User: The target is the preprotein translocase subunit YajC from Sulfobacillus.

Target sequence: MTIWMFTQQSRNQKNRQQLQKSLQKGDRVVTVGGVIGTVVQVDDKRVVLQVADNVRIDVLKTAVGGKYQDS

Starting minibinder: RRIEQLVVTFEVDGERWVAIAAIVDPDDGSRANVDLLRGGRLAETANMPASRLRDDASAPASAFGPDVPEEVVRRAFRAFREALARQ

The predicted pose of the binder on its target:
Amino acid sequence: MTIWMFTQQSRNQKNRQQLQKSLQKGDRVVTVGGVIGTVVQVDDKRVVLQVADNVRIDVLKTAVGGKYQDS
Amino acid sequence: RRIEQLVVTFEVDGERWVAIAAIVDPDDGSRANVDLLRGGRLAETANMPASRLRDDASAPASAFGPDVPEEVVRRAFRAFREALARQ
Repeated sequence: MTIWMFTQQSRNQKNRQQLQKSLQKGDRVVTVGGVIGTVVQVDDKRVVLQVADNVRIDVLKTAVGGKYQDS
Repeated sequence: RRIEQLVVTFEVDGERWVAIAAIVDPDDGSRANVDLLRGGRLAETANMPASRLRDDASAPASAFGPDVPEEVVRRAFRAFREALARQ
């Protein structure tokens, strides 16, 4: 039980690190808090997301939870 | 998993603010995460029942720390209520 939980946490951390390395301009992403935006700039530790027309926010790569697709 | 997102911008005392409400699963007892950003960077975040975005009787300023001006919270939640009413 405990070993299984540690393995899940390690797998999730690896997946987030792979995601952070793969972020590119034009990617549509969702943050861990649920904010959806399009990547317009990628820096070493942060990304700039466009979240509405003419609205950009600056978030840490660690706050990006994944790619996002509207249905 | 479905997310509705509301983005509002406004200015208080010469500072630009962005307020973002992310509503997860709006049909099923959903929660909302509200981010208040000063100059494009996160200043405060709070999680609450999504019904708080529609309820003008609540005191949403208490959900955020004292470093966020009360007027910023009022402006953000007024704009959220107006945006939801248009849906």

Advisor: All structures and outcomes here come from computation, not from experimental measurement.

User: Binder V7, in the first strand, packs against target V51, A52 and V55. Is V7→A a predicted upgrade or downgrade for binding?

Advisor: A large predicted downgrade. The variant has no reliable bound model, so its contacts are unknown. Alanine probably leaves this hydrophobic patch underfilled. The starting design remains the template.

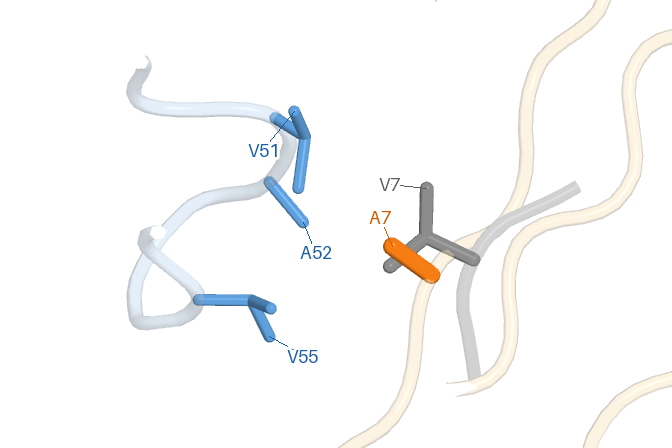
V7→A beside target V51, A52 and V55, with the old side chain gray, the new one orange and target residues blue. Here and below, any dashes link polar atoms that lie close in one sampled model; only those that persist from model to model count as bonds in the text.

User: Binder L37, in the third strand, rests on target I57. Characterise the predicted binding outcome of L37→F.

Advisor: Improved binding is predicted. F37 still lies against I57, and binder V18 now reaches that residue too. The broader ring probably encloses the target's hydrophobic side chain more fully. L37→F joins the template.

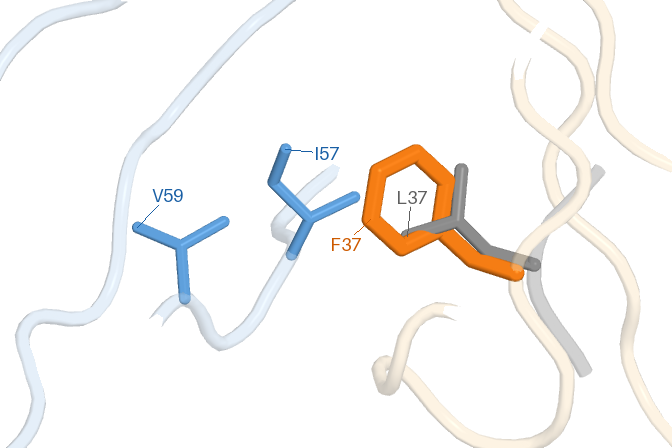
L37→F with target I57 and V59.

User: Binder R16, in the second strand, has no lasting contact with the target. With R16→I, would predicted binding get stronger?

Advisor: No, it is predicted to weaken, so R16 stays. Isoleucine makes no lasting contact either, leaving the interface without an explanation. This position may simply suit a polar side chain better.

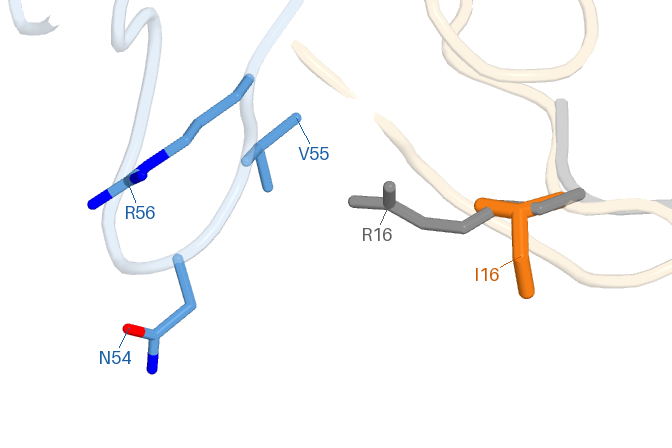
R16→I with target N54, V55 and R56.

User: Binder I20, in the second strand, packs against target V35, V51 and I57. Is I20→M a predicted upgrade or downgrade?

Advisor: A steep predicted downgrade, with no dependable placement on the target. Methionine is also hydrophobic, so shape probably matters: a compact, branched side chain may fit here where a longer, flexible one does not. The template keeps I20.

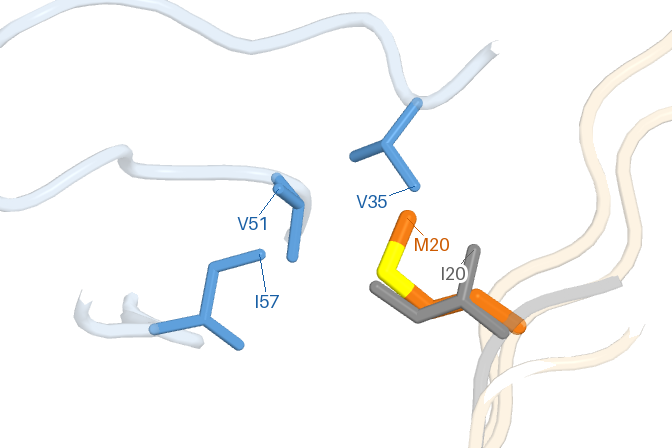
I20→M with target V35, V51 and I57.

User: Binder Q5, in the first strand, touches target V35 and I36 and hydrogen-bonds to the I36 backbone. Binder R41, in the fourth, lies against target R46 and D58, forming a salt bridge with D58. Characterise the predicted outcome of Q5→Y + R41→K.

Advisor: Severely impaired binding is predicted, and the bound arrangement is uncertain. Tyrosine may be too bulky to reproduce glutamine's hydrogen bond, and lysine may bridge to D58 less well. The pairing hides which substitution is responsible, and neither is kept.

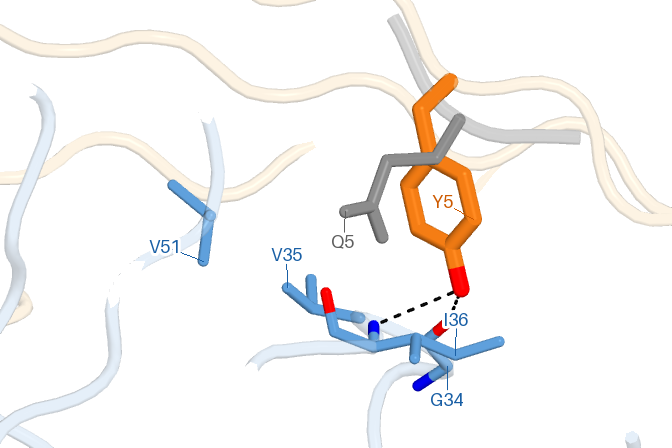
Q5→Y with target G34, V35, I36 and V51.

User: Binder R41 pairs with target D58 but also sits near the like charge of target R46. With R41→Y, would predicted binding get stronger?

Advisor: No, the prediction is weaker binding. Y41 touches both residues and hydrogen-bonds to D58, but being neutral it cannot form a salt bridge. That bridge seems worth more than relief from the nearby positive charge. R41 stays.

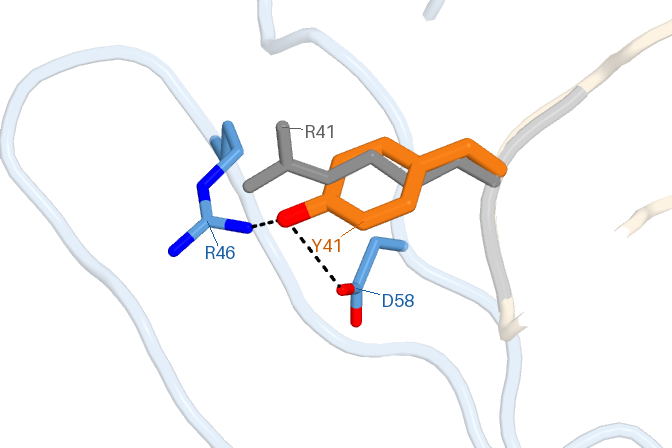
R41→Y with target R46 and D58.

User: Binder D35, in the third strand, only grazes target V35. Is D35→H a predicted upgrade or downgrade?

Advisor: A predicted upgrade. H35 packs against target G33 and V35 and hydrogen-bonds to the G33 backbone, although binder I20 loses touch with target I57. Histidine's ring can both cover nonpolar surface and donate a hydrogen bond, which probably suits this spot better than a short acid. D35→H enters the template.

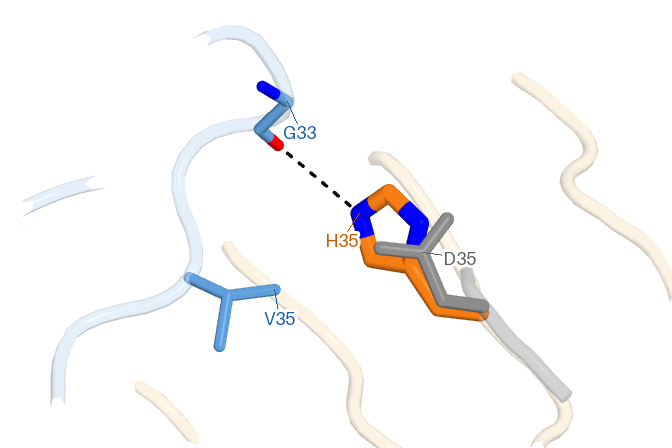
D35→H with target G33 and V35.

User: Binder F37 sits against target I57. Characterise the predicted outcome of restoring leucine with F37→L.

Advisor: Impaired binding is predicted. L37 still touches I57, while binder T9 gains contact with target V55 and binder I20 with I57. Those additions apparently do not replace the ring's coverage, so F37 is retained, favored both with and without H35.

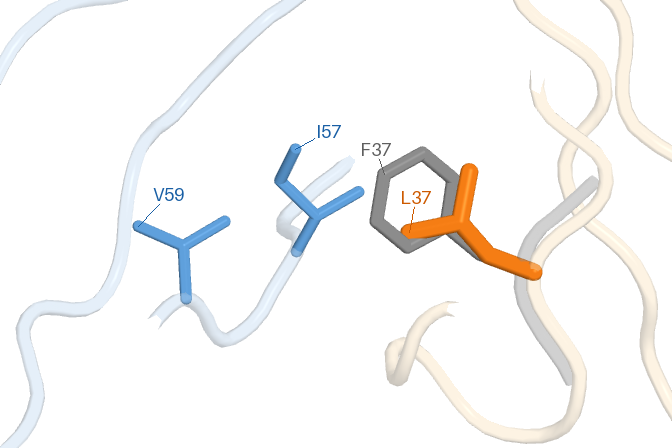
F37→L with target I57 and V59.

User: Neither binder R16 nor binder E44, in the fourth strand, holds a steady contact with the target. With R16→K + E44→Y, would predicted binding get stronger?

Advisor: Yes, it is predicted to strengthen, and both substitutions join the template. Neither new residue makes a steady contact. Binder T9 picks up target V55, but it also does so in the less favorable F37→L variant, so the contacts offer little explanation. The effect may be indirect, and neither substitution can be credited alone.

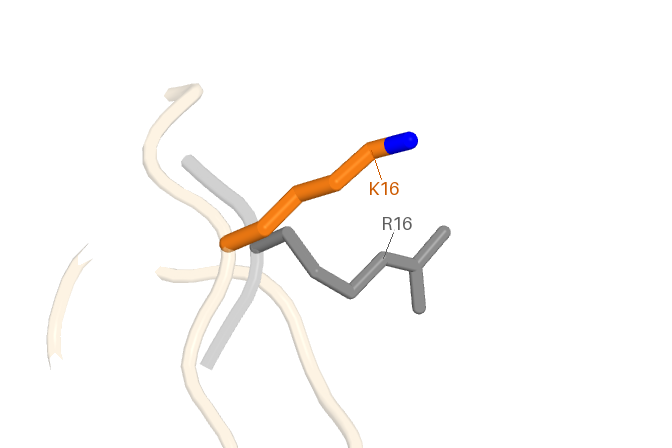
R16→K, with no target residue close enough to be drawn.

User: Binder I20 now packs against target V35 and V51. Is I20→R a predicted upgrade or downgrade?

Advisor: A major predicted downgrade, without a trustworthy model of the complex. Arginine would bring a long, charged side chain onto a hydrophobic surface. Together with the methionine result, this suggests the site needs something compact as well as nonpolar. I20 remains.

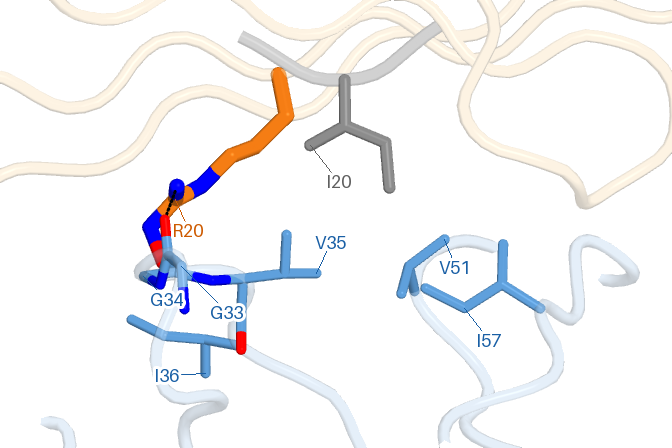
I20→R with target G33, G34, V35, I36, V51 and I57.

User: Binder G40, in a loop, forms a backbone-to-backbone hydrogen bond with target D58. Characterise the predicted outcome of G40→Y.

Advisor: Strongly impaired binding is predicted. Y40 keeps that bond and packs against target I57 and D58. However, binder R41 loses its salt bridge and its contact with target R46, and binder I3 leaves target Y68. Glycine probably permits a loop shape that positions R41, which a bulky residue disturbs. The template keeps G40.

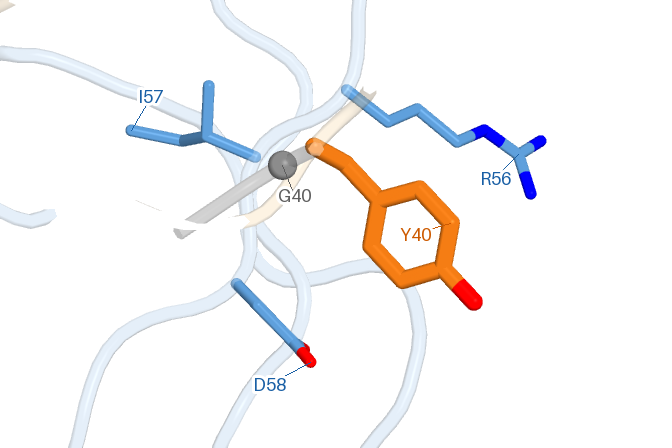
G40→Y with target R56, I57 and D58.

User: Binder V18, in the second strand, touches target V55 and I57. With V18→P, would predicted binding get stronger?

Advisor: No, it is expected to weaken greatly. P18 touches only V55, and binder I3 and R41 lose contact with target Y68 and R46, respectively. Proline lacks a backbone NH and fits poorly within a strand, so it may distort the binder's sheet. V18 stays.

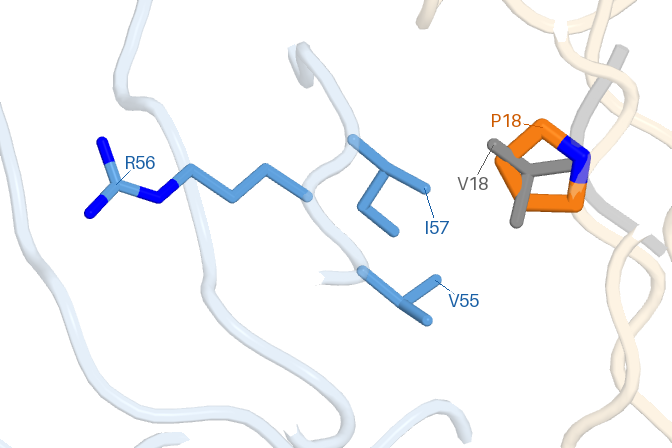
V18→P with target V55, R56 and I57.

User: Binder R1, at the chain's start, just brushes target Y68, while binder V18 packs against target V55 and I57. Is R1→F + V18→M a predicted upgrade or downgrade?

Advisor: A large predicted downgrade, and no binding arrangement emerges with confidence. Methionine may fit poorly in valine's compact space, but the phenylalanine could also contribute. Neither is carried forward.

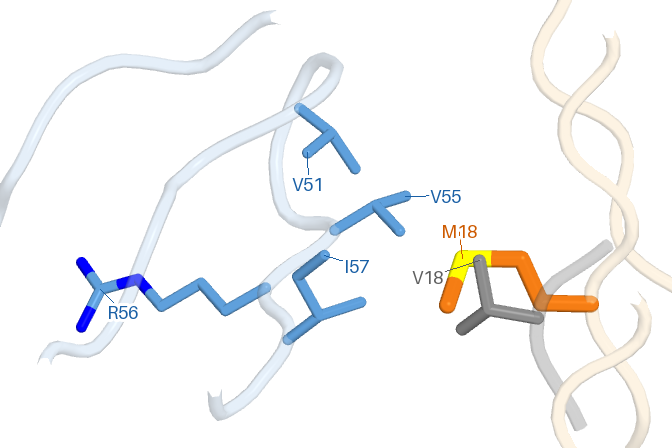
V18→M with target V51, V55, R56 and I57.

User: Binder F37 covers target I57. Characterise the predicted outcome of F37→H.

Advisor: Impaired binding is predicted, although H37 still packs against I57. Histidine is aromatic but smaller and more polar. Since leucine also falls short, the preference seems to be for a broad, nonpolar surface. The template retains F37.

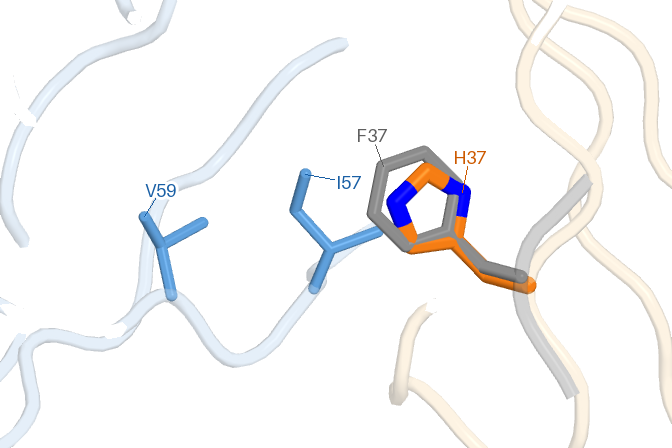
F37→H with target I57 and V59.

User: Binder A22, in the second strand, lies against target G34. Binder N33, in the third, hydrogen-bonds to the backbone of target G33. With A22→Y + N33→L, would predicted binding get stronger?

Advisor: No, it is predicted to become much weaker. Y22 still touches G34, but L33 loses the hydrogen bond and scarcely reaches G33. Binder I3 also loses target I36 and Y68. Tyrosine may crowd the close approach to the target's glycines, and leucine's side chain cannot hydrogen-bond. Their effects cannot be separated, and both are dropped.

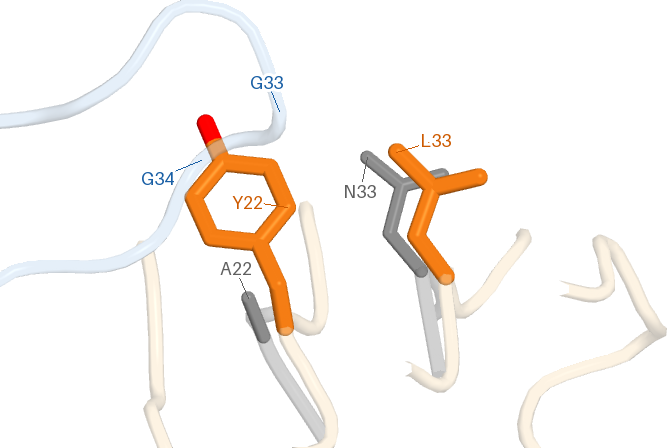
A22→Y + N33→L with target G33 and G34.

User: Binder V18 rests on target V55 and I57. Is V18→R a predicted upgrade or downgrade?

Advisor: A sharp predicted downgrade. R18 keeps V55 and hydrogen-bonds to the backbone of target R56, but loses I57. Binder E4 gains a hydrogen bond to target Y68 and binder Q5 touches target V35, while binder I3 loses target I36 and Y68. The new polar contacts apparently cannot replace the hydrophobic packing. Every variant at position 18 is consistent with a preference for a compact, nonpolar residue suited to a strand, and V18 stays.

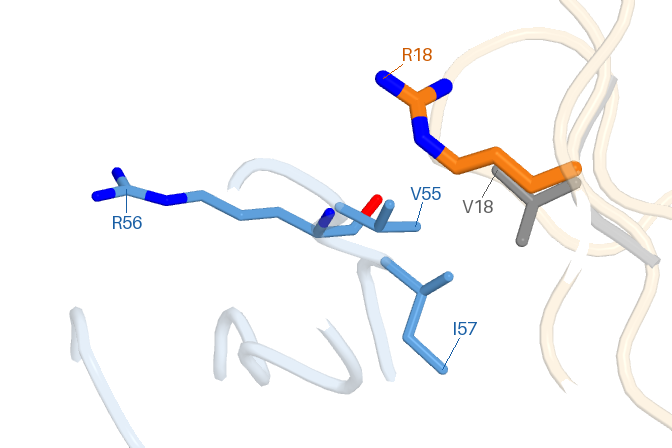
V18→R with target V55, R56 and I57.

User: Which design is best overall, and what does this target want from a binder?

Advisor: The best carries R16→K + D35→H + L37→F + E44→Y. It is predicted to bind far better than the starting design, with a confidently modelled interface.

Final sequence: RRIEQLVVTFEVDGEKWVAIAAIVDPDDGSRANVHLFRGGRLAYTANMPASRLRDDASAPASAFGPDVPEEVVRRAFRAFREALARQ

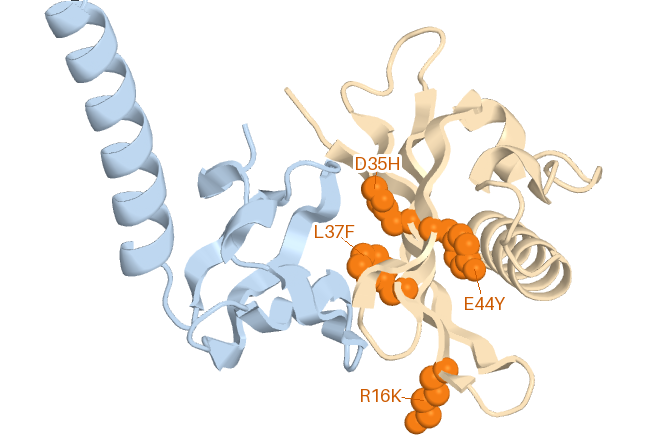
The whole final complex, with the target pale blue, the binder pale orange and side chains that differ from the start as orange spheres.

The predictions favor a binder sheet that closely fits the target's hydrophobic V35, V51, A52, V55 and I57. Binder positions 7, 18 and 20 suit compact, branched, nonpolar side chains: valine, valine and isoleucine. At binder position 37, phenylalanine covers target I57 and is preferred to leucine or histidine. Binder I3 and T9 extend the packing, though neither is varied here.

Around that core, the predictions favor polar groups that meet the target's backbone: binder H35 at target G33, and binder G40 at target D58, with binder R41 alongside supplying the salt bridge. Binder Q5, N33 and the small A22 also look worth keeping, though they are changed only in pairs. Binder K16 and Y44 are favored together, for unclear reasons.

The predictions argue against shrinking binder V7, putting long or charged side chains into the hydrophobic core, placing proline in the second strand, adding bulk at binder G40, or giving up the salt bridge to target D58. A new contact seems to help only when it leaves the important existing ones in place.